# Fitting a nanobody to a helical face of a DUF4254 protein

The target, a DUF4254 domain-containing protein from Desulfobacterales, presents a helical surface on which hydrophobic side chains lie among histidines, acids and bases. A binder must cover the oily patches without stranding the charged groups beside them. All structures and binding effects described here are computed, and none has been measured.

Target sequence: MDVKDCCQGLEQELTIWKARLFDLHRKIDHLPSAGKERMLPNVEGIHMLVFEMSDRVDALRTECPSEWGTEKKEIDDAYGAVGVKYQDALHYIGAGNFGG

Starting nanobody: QVQLVESGGGLVQPGGSLRLSCAASRSLLEFYSVGWYRQAPGKERESVASHDIDGNTNYADSVKGRFTISRDNAKNTVYLQMNSLKPEDTAVYYCTTSLLSGLRRSWGQGTQVTVSS

In silico complex, binder last:
């Protein structure tokens, strides 16, 4: 993958994840107070991960490194971790059951 | 916990305008409900304006049409545009955020606004 194309792909993926996590966040914010209190550590954890990923993507936006291997893997692993936390939160709030 | 720093306060004549800013540290501000409160001497802190994550805004009746809350999520900054200022608007203005509504709020240190001839 060309270095320029890789940077654009990472920014696009971050944008998609931010939108997904915003939607999840709104669902959590609409829970009763007890549910919100229980989910607060999960929301804080997700927020911290997205902040770290945003920082890394911003750094790459300023200057894309000539070698992607390690940097790309670290960012991809971080997206994987966000995905796990996202699915855990969905299972707790039953988001897969709300429409169904 | 988000750290909040307000700025833009000062002394202004009645009818004047001020724009308050609130810089939020290390936050994805789009995830927060944000707002402005004020406290005049001898009075309790009162809500002035709010902007929730759904995009709804609310204003105290005393400031409707004169004050506008906005945010720039890219800059992690909340604004309060205050127009047609009155002596009754004199207060310390506080920026506030909440990650989940109804739970713990984060507060700034406040910025003084004084409206006097």

Numbering runs sequentially along each chain and follows no antibody scheme. The nanobody starts with all three binding loops engaged. In CDR1, L28 lies against target H47, V50 and F51, and F31 against target L21, F22 and H25. In CDR2, D54 forms a salt bridge with target R26. In CDR3, L99, L100, S101 and L103 cover the stretch from target H25 to E44. Each trial alters the best design so far and is compared with it.

## Trial 1: S27→T + S101→Y

The pair ranks worse. Binder S27 in CDR1 only grazes target H47 and F51, whereas S101 in CDR3 hydrogen-bonds to target D29 and K36 through both backbone and side chain. Tyrosine may be too bulky for that arrangement, but the variant has no reliable pose in which to check.

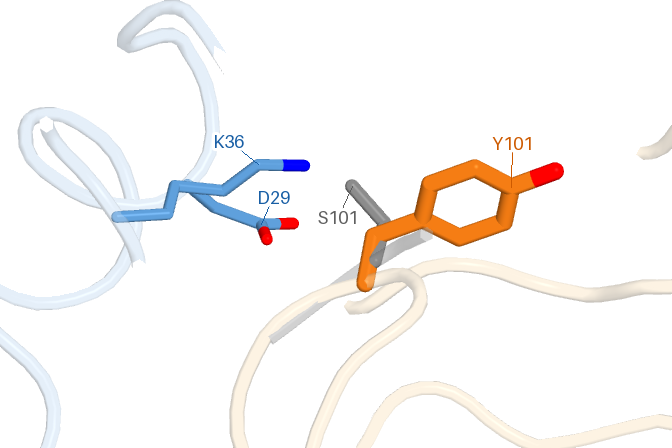
S101→Y near target D29 and K36, with the old side chain gray, the new one orange and target residues blue. These views use one predicted model apiece and draw its polar contacts as dashes; the text counts only contacts that most of the models share.

## Trial 2: E30→L + L100→P

These changes are computed to be strongly unfavorable. Binder E30 lies at the edge of target K18 and F22, while L100 nestles among target H25, I28, D29, K36 and L40. Proline would shorten that reach and constrain the loop, and leucine at 30 removes a charge near a lysine. The modelled pose is too uncertain to confirm either cost.

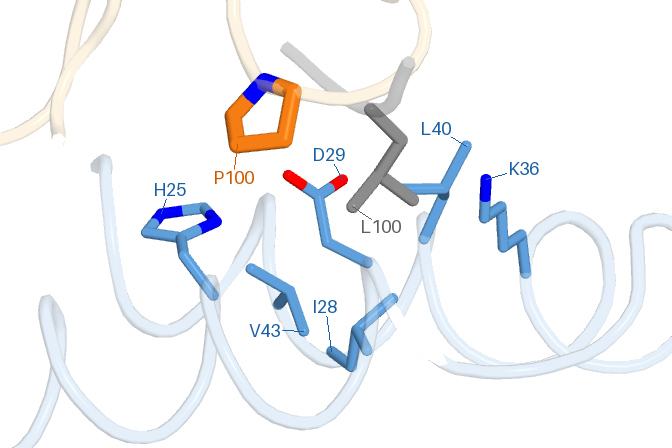
L100→P with target H25, I28, D29, K36, L40 and V43.

## Trial 3: R26→Y + I53→D

This variant is inferior by the score and cannot be placed with confidence. Beforehand, binder R26 rests on target F51, and I53 in CDR2 on target F22, R26 and D29. Aspartate at 53 would bring a negative charge beside an aromatic ring and another acid, a plausible liability.

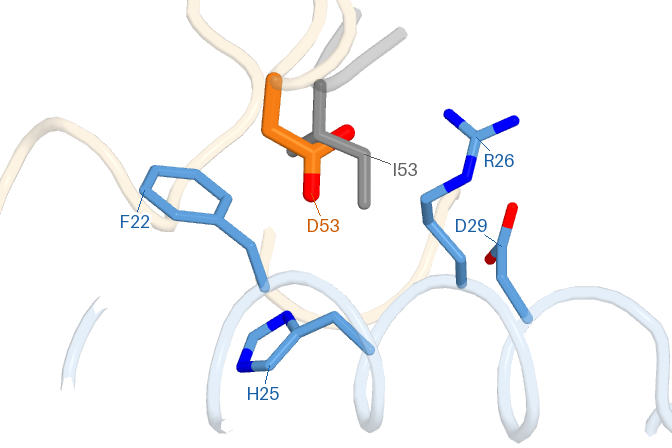
I53→D with target F22, H25, R26 and D29.

## Trial 4: D54→R + L99→F

The changes are predicted to destabilize the complex severely. Binder D54 pairs with target R26 and hydrogen-bonds to target H30, so arginine replaces an attraction with a likely repulsion. Phenylalanine also needs more room than L99, which sits against target H25, V43 and E44. No dependable pose emerges to separate these effects.

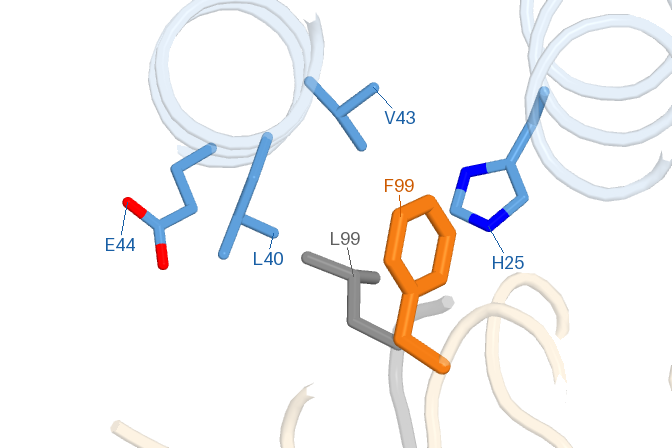
L99→F laid onto the earlier design's pose, with target H25, L40, V43 and E44.

## Trial 5: R26→M + L103→F

The combination is predicted to be neutral. Methionine at binder 26 gives up arginine's contact with target F51. In CDR3, F103 touches target E37, where leucine reaches both K36 and E37. These losses may matter little, or something unseen may offset them. The starting nanobody remains the best design so far.

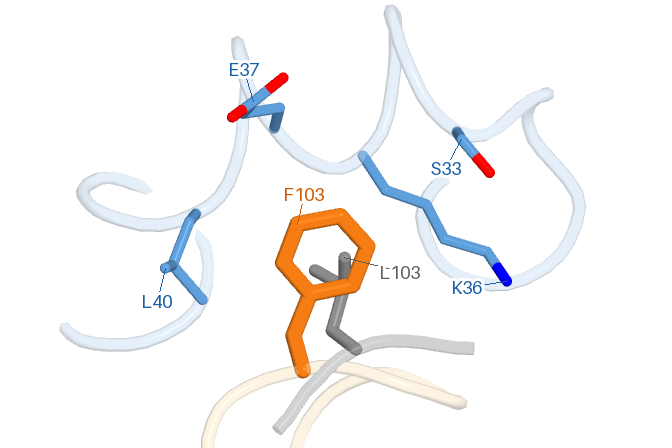
L103→F with target S33, K36, E37 and L40.

## Trial 6: L28→S + F31→Y

This design ranks worse. Binder S28 merely brushes target F51, leaving most of leucine's patch uncovered. Y31 keeps target F22 and the backbone hydrogen bond to H25, but trades packing against L21 and H25 for H47. Both changes add polarity at hydrophobic contacts, which may outweigh the new contacts of binder L99 and L103 with target L40.

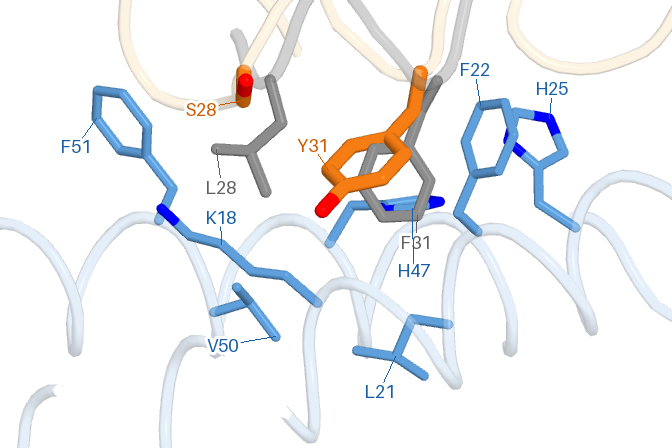
F31→Y and L28→S with target K18, L21, F22, H25, H47, V50 and F51.

## Trial 7: R26→K + S33→H

The pair is computed to be favorable. Binder S33 in CDR1 has no consistent partner, but histidine is long enough to lie against target D29 and hydrogen-bond to it. K26 only skims target F51, and binder L28 loses target H47. The new bond is an appealing explanation, although neither change is tested alone. Both are carried forward in the best design so far.

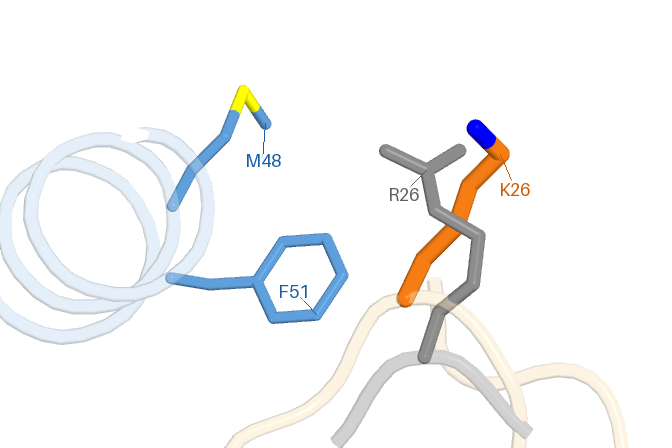
R26→K with target M48 and F51.

## Trial 8: L28→I + H33→S

These changes are predicted to be deleterious. Restoring serine at binder 33 removes the bond to target D29. Leucine at 28 reaches target K18, V50 and F51, yet isoleucine holds no lasting contact. Its branch lies closer to the backbone, suggesting that shape matters here as well as hydrophobicity.

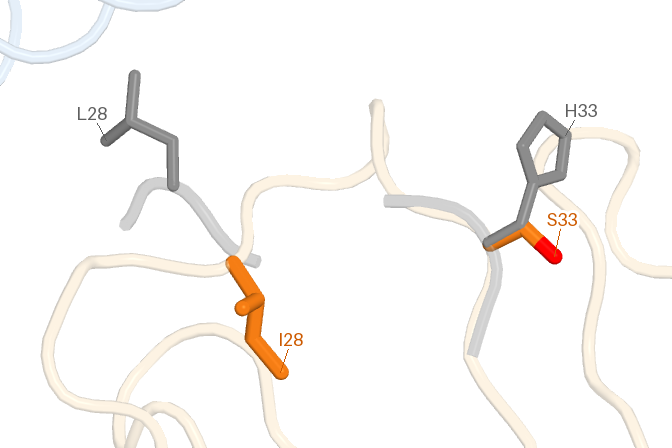
L28→I and H33→S, with the old binder laid onto the new pose and no target residue close enough to be drawn.

## Trial 9: D54→G + L103→V

The variant is inferior by the score. Glycine at binder 54 cannot form the salt bridge and scarcely meets target R26. V103 still touches target K36 and E37, as leucine does. The missing charge pair is the more visible loss, though the smaller valine may contribute.

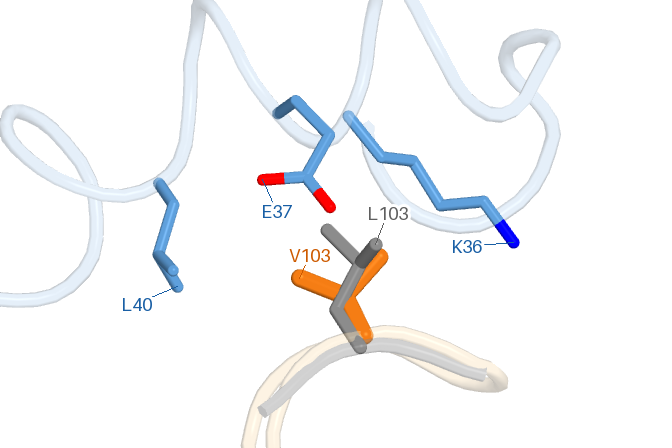
L103→V with target K36, E37 and L40.

## Trial 10: L100→F + L103→F

Together these CDR3 changes are predicted to stabilize the complex. Binder F100 retains target I28, K36 and L40, lets go of D29, and adds H25 and V43. F103 extends leucine's contacts with target K36 and E37 to L40. The broad rings probably cover this nonpolar surface more fully, including the hydrocarbon stems of its charged residues.

Elsewhere, binder E30 gains a salt bridge to target K18, while F31 loses its backbone bond to target H25 and S101 its side-chain bond to target D29. Both phenylalanines join the best design so far, with their separate shares unresolved.

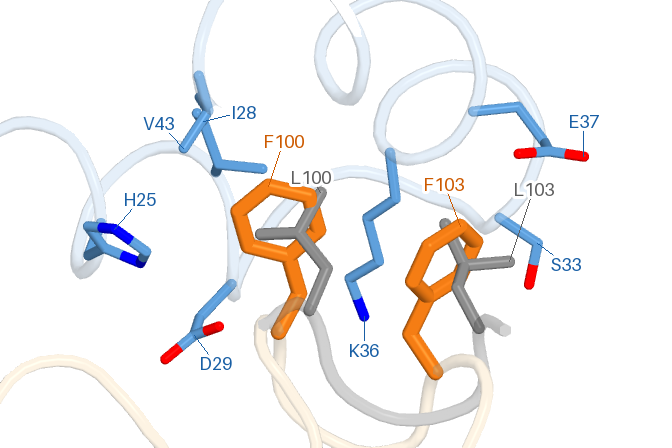
L100→F and L103→F with target H25, I28, D29, S33, K36, E37 and V43.

## Trial 11: I53→K + S101→Y

This pair ranks far worse, and the nanobody docks differently. Binder I53 on target F22 gives way to a lysine that grazes target D77. Y101 bonds through its backbone to target E74, abandoning serine's partners D29 and K36. As in trial 1, tyrosine may not fit the original site, though the new charge at 53 could also drive the move.

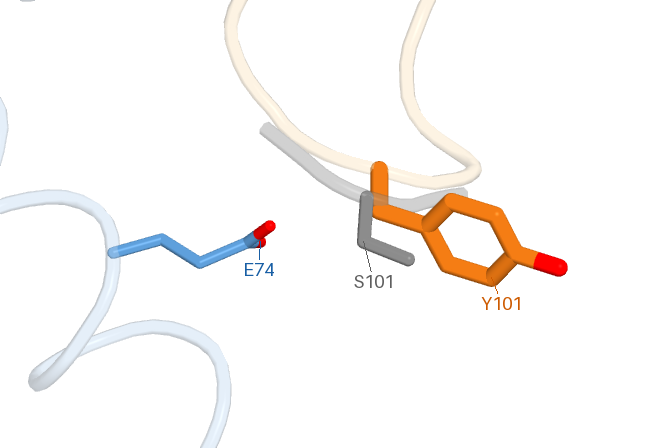
S101→Y with target E74, the old binder laid onto the new pose.

## Trial 12: L28→F + F100→L

The changes are computed to be unfavorable. Binder F28 keeps target V50 and F51 and exchanges H47 for K18 and S54. Leucine at 100 regains target D29 but loses H25 and V43. This fits a preference for the ring at 100, although the shifted packing at 28 may also be costly.

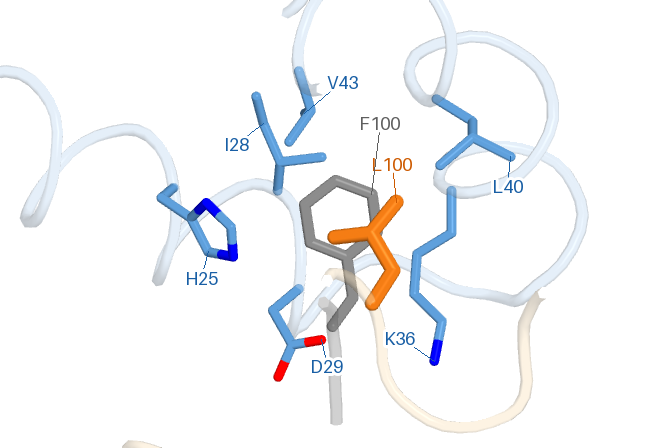
F100→L with target H25, I28, D29, K36, L40 and V43.

## Trial 13: S27→F + Y32→K

These CDR1 changes are predicted to be highly deleterious. Despite its size, binder F27 remains as peripheral as serine, and K32 loses tyrosine's light touch on target H47. Their neighbors suffer more: binder K26, L28 and F31 lose packing against target F51, H47 and H25, respectively. Residues with little direct contact may therefore help to shape the loop.

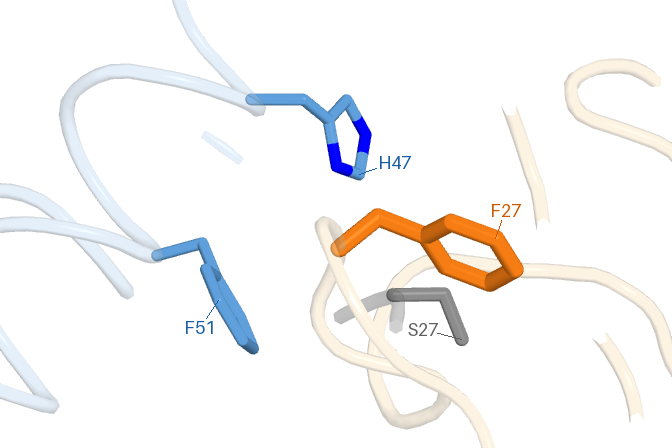
S27→F with target H47 and F51.

## Trial 14: F31→W + F103→D

The result is far inferior by the score. Binder W31 keeps most of phenylalanine's partners, swaps target K18 for I46, and restores the backbone bond to target H25. D103 gives up packing against target K36 and E37 and hardly reaches L40. An acid probably suits that leucine and glutamate poorly, and binder E30 also loses its salt bridge.

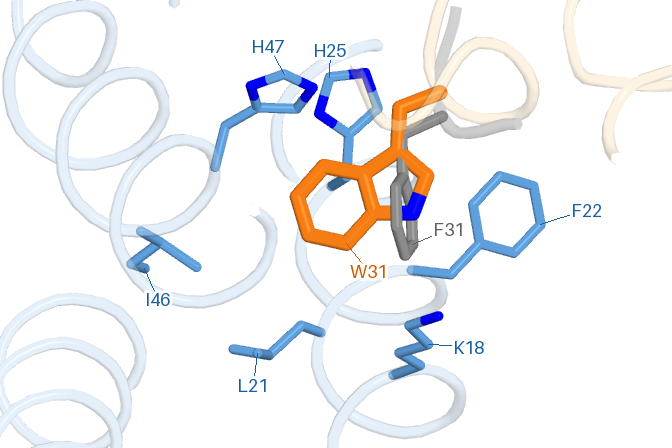
F31→W with target K18, L21, F22, H25, I46 and H47.

## Trial 15: L99→F + F100→L

Moving the ring one position along CDR3 is computed to be strongly unfavorable. Binder F99 keeps leucine's hold on target H25 and adds L40, V43, E44 and H47. L100 trades target V43 for D29, and binder E30 loses target K18 and F22. The wider contacts at 99 do not explain the large drop, though strain from crowding is possible.

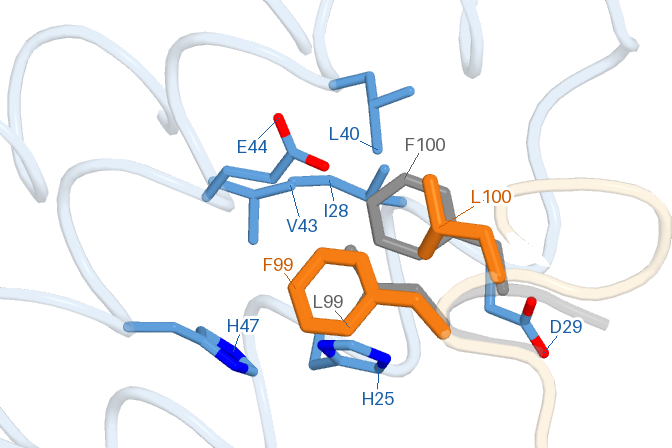
F100→L and L99→F with target H25, I28, D29, L40, V43, E44 and H47.

## Trial 16: D54→V + S101→T

The pair is predicted to destabilize the complex. Binder V54 still lies against target R26 but cannot balance its charge. T101 preserves the backbone bonds to target D29 and K36 and adds a side-chain bond to D29. The lost salt bridge is a likely cost, as may be the loss of contact between binder F100 and target L40.

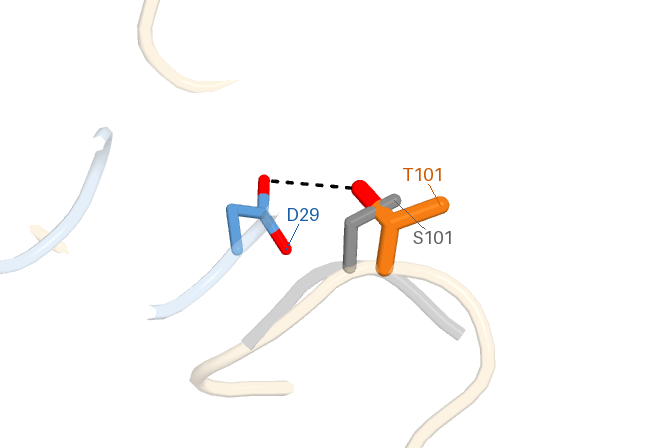
S101→T with target D29.

## Trial 17: L28→N + F100→M

This variant ranks worse. Polar N28 in the binder only skirts the target patch of H47, V50 and F51 that leucine covers. Flexible M100 reaches most of phenylalanine's partners but exchanges target H25 for D29, while binder F103 loses target L40. Looser hydrophobic packing in both loops may account for the result.

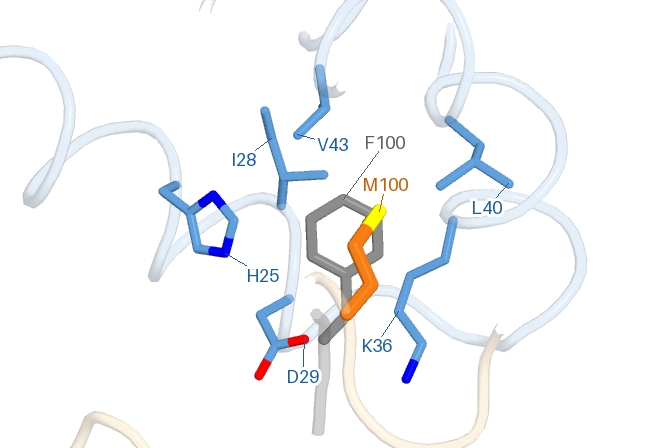
F100→M with target H25, I28, D29, K36, L40 and V43.

## Trial 18: F103→P + R104→Y

The predicted effect is severely deleterious. Binder F103 covers target K36, E37 and L40, and R104 forms a salt bridge with E37, but neither replacement stays in contact. Binder R105 takes over the bridge, which apparently cannot make up for the missing ring or for a loop that proline may reshape.

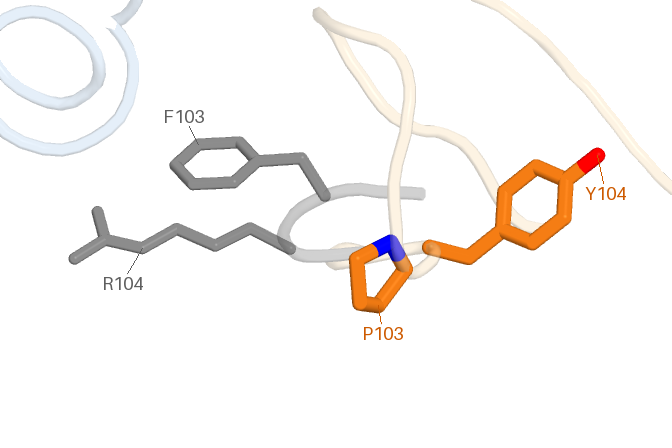
F103→P and R104→Y, with the old binder laid onto the new pose and no target residue close enough to be drawn.

## Trial 19: Y32→L + F103→I

This design ranks far worse. Binder L32 meets target H47 more fully than tyrosine does, while I103 keeps target K36 and E37 but misses L40. Binder K26 and E30 also lose packing against target F51 and F22. These modest shifts only partly explain so large a decline.

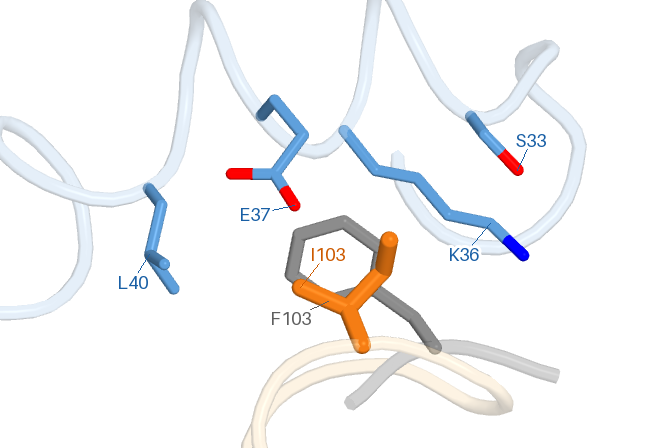
F103→I with target S33, K36, E37 and L40.

## The resulting design

The best design overall comes from trial 10 and carries R26→K + S33→H + L100→F + L103→F. It is far superior to the starting nanobody by the score, and its interface is predicted with moderate confidence.

Final sequence: QVQLVESGGGLVQPGGSLRLSCAASKSLLEFYHVGWYRQAPGKERESVASHDIDGNTNYADSVKGRFTISRDNAKNTVYLQMNSLKPEDTAVYYCTTSLFSGFRRSWGQGTQVTVSS

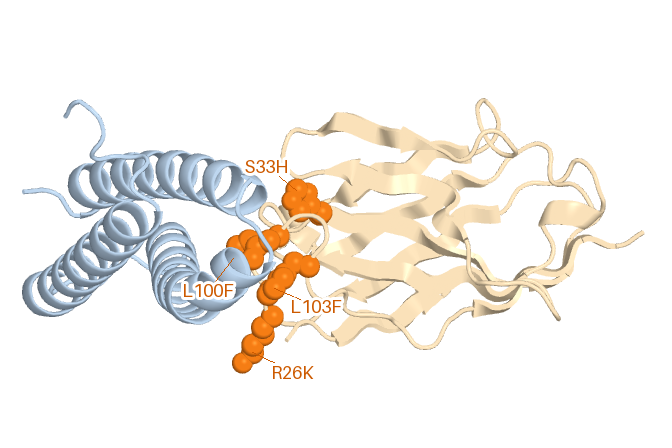
The whole final complex, with the target pale blue, the binder pale orange and side chains that differ from the start as orange spheres.

## What this target asks of a binder

Because every trial pairs two changes, preferences at single positions are inferences. The predictions favor hydrophobic coverage from two loops. In CDR3, binder F100 spans target H25, I28, K36, L40 and V43, with F103 alongside on K36, E37 and L40, and leucine is preferred at 99. In CDR1, binder L28 covers target H47, V50 and F51, and F31 covers the surface around L21, F22 and H25. From CDR2, I53 adds a nonpolar contact with target F22.

Around this core, the predictions favor matched polar partners: binder D54 for target R26, E30 for target K18, R104 for target E37, and H33 for target D29. A small residue at binder 101 appears to suit the backbone bonds to target D29 and K36.

They disfavor proline at binder 100 or 103, charge at 53 or 103, polar residues at 28, tyrosine at 101, and loss of the acid at 54. Binder S27 and Y32 seem best retained despite their light contacts, and larger rings at 28, 31 and 99 bring no predicted gain in the pairs tried.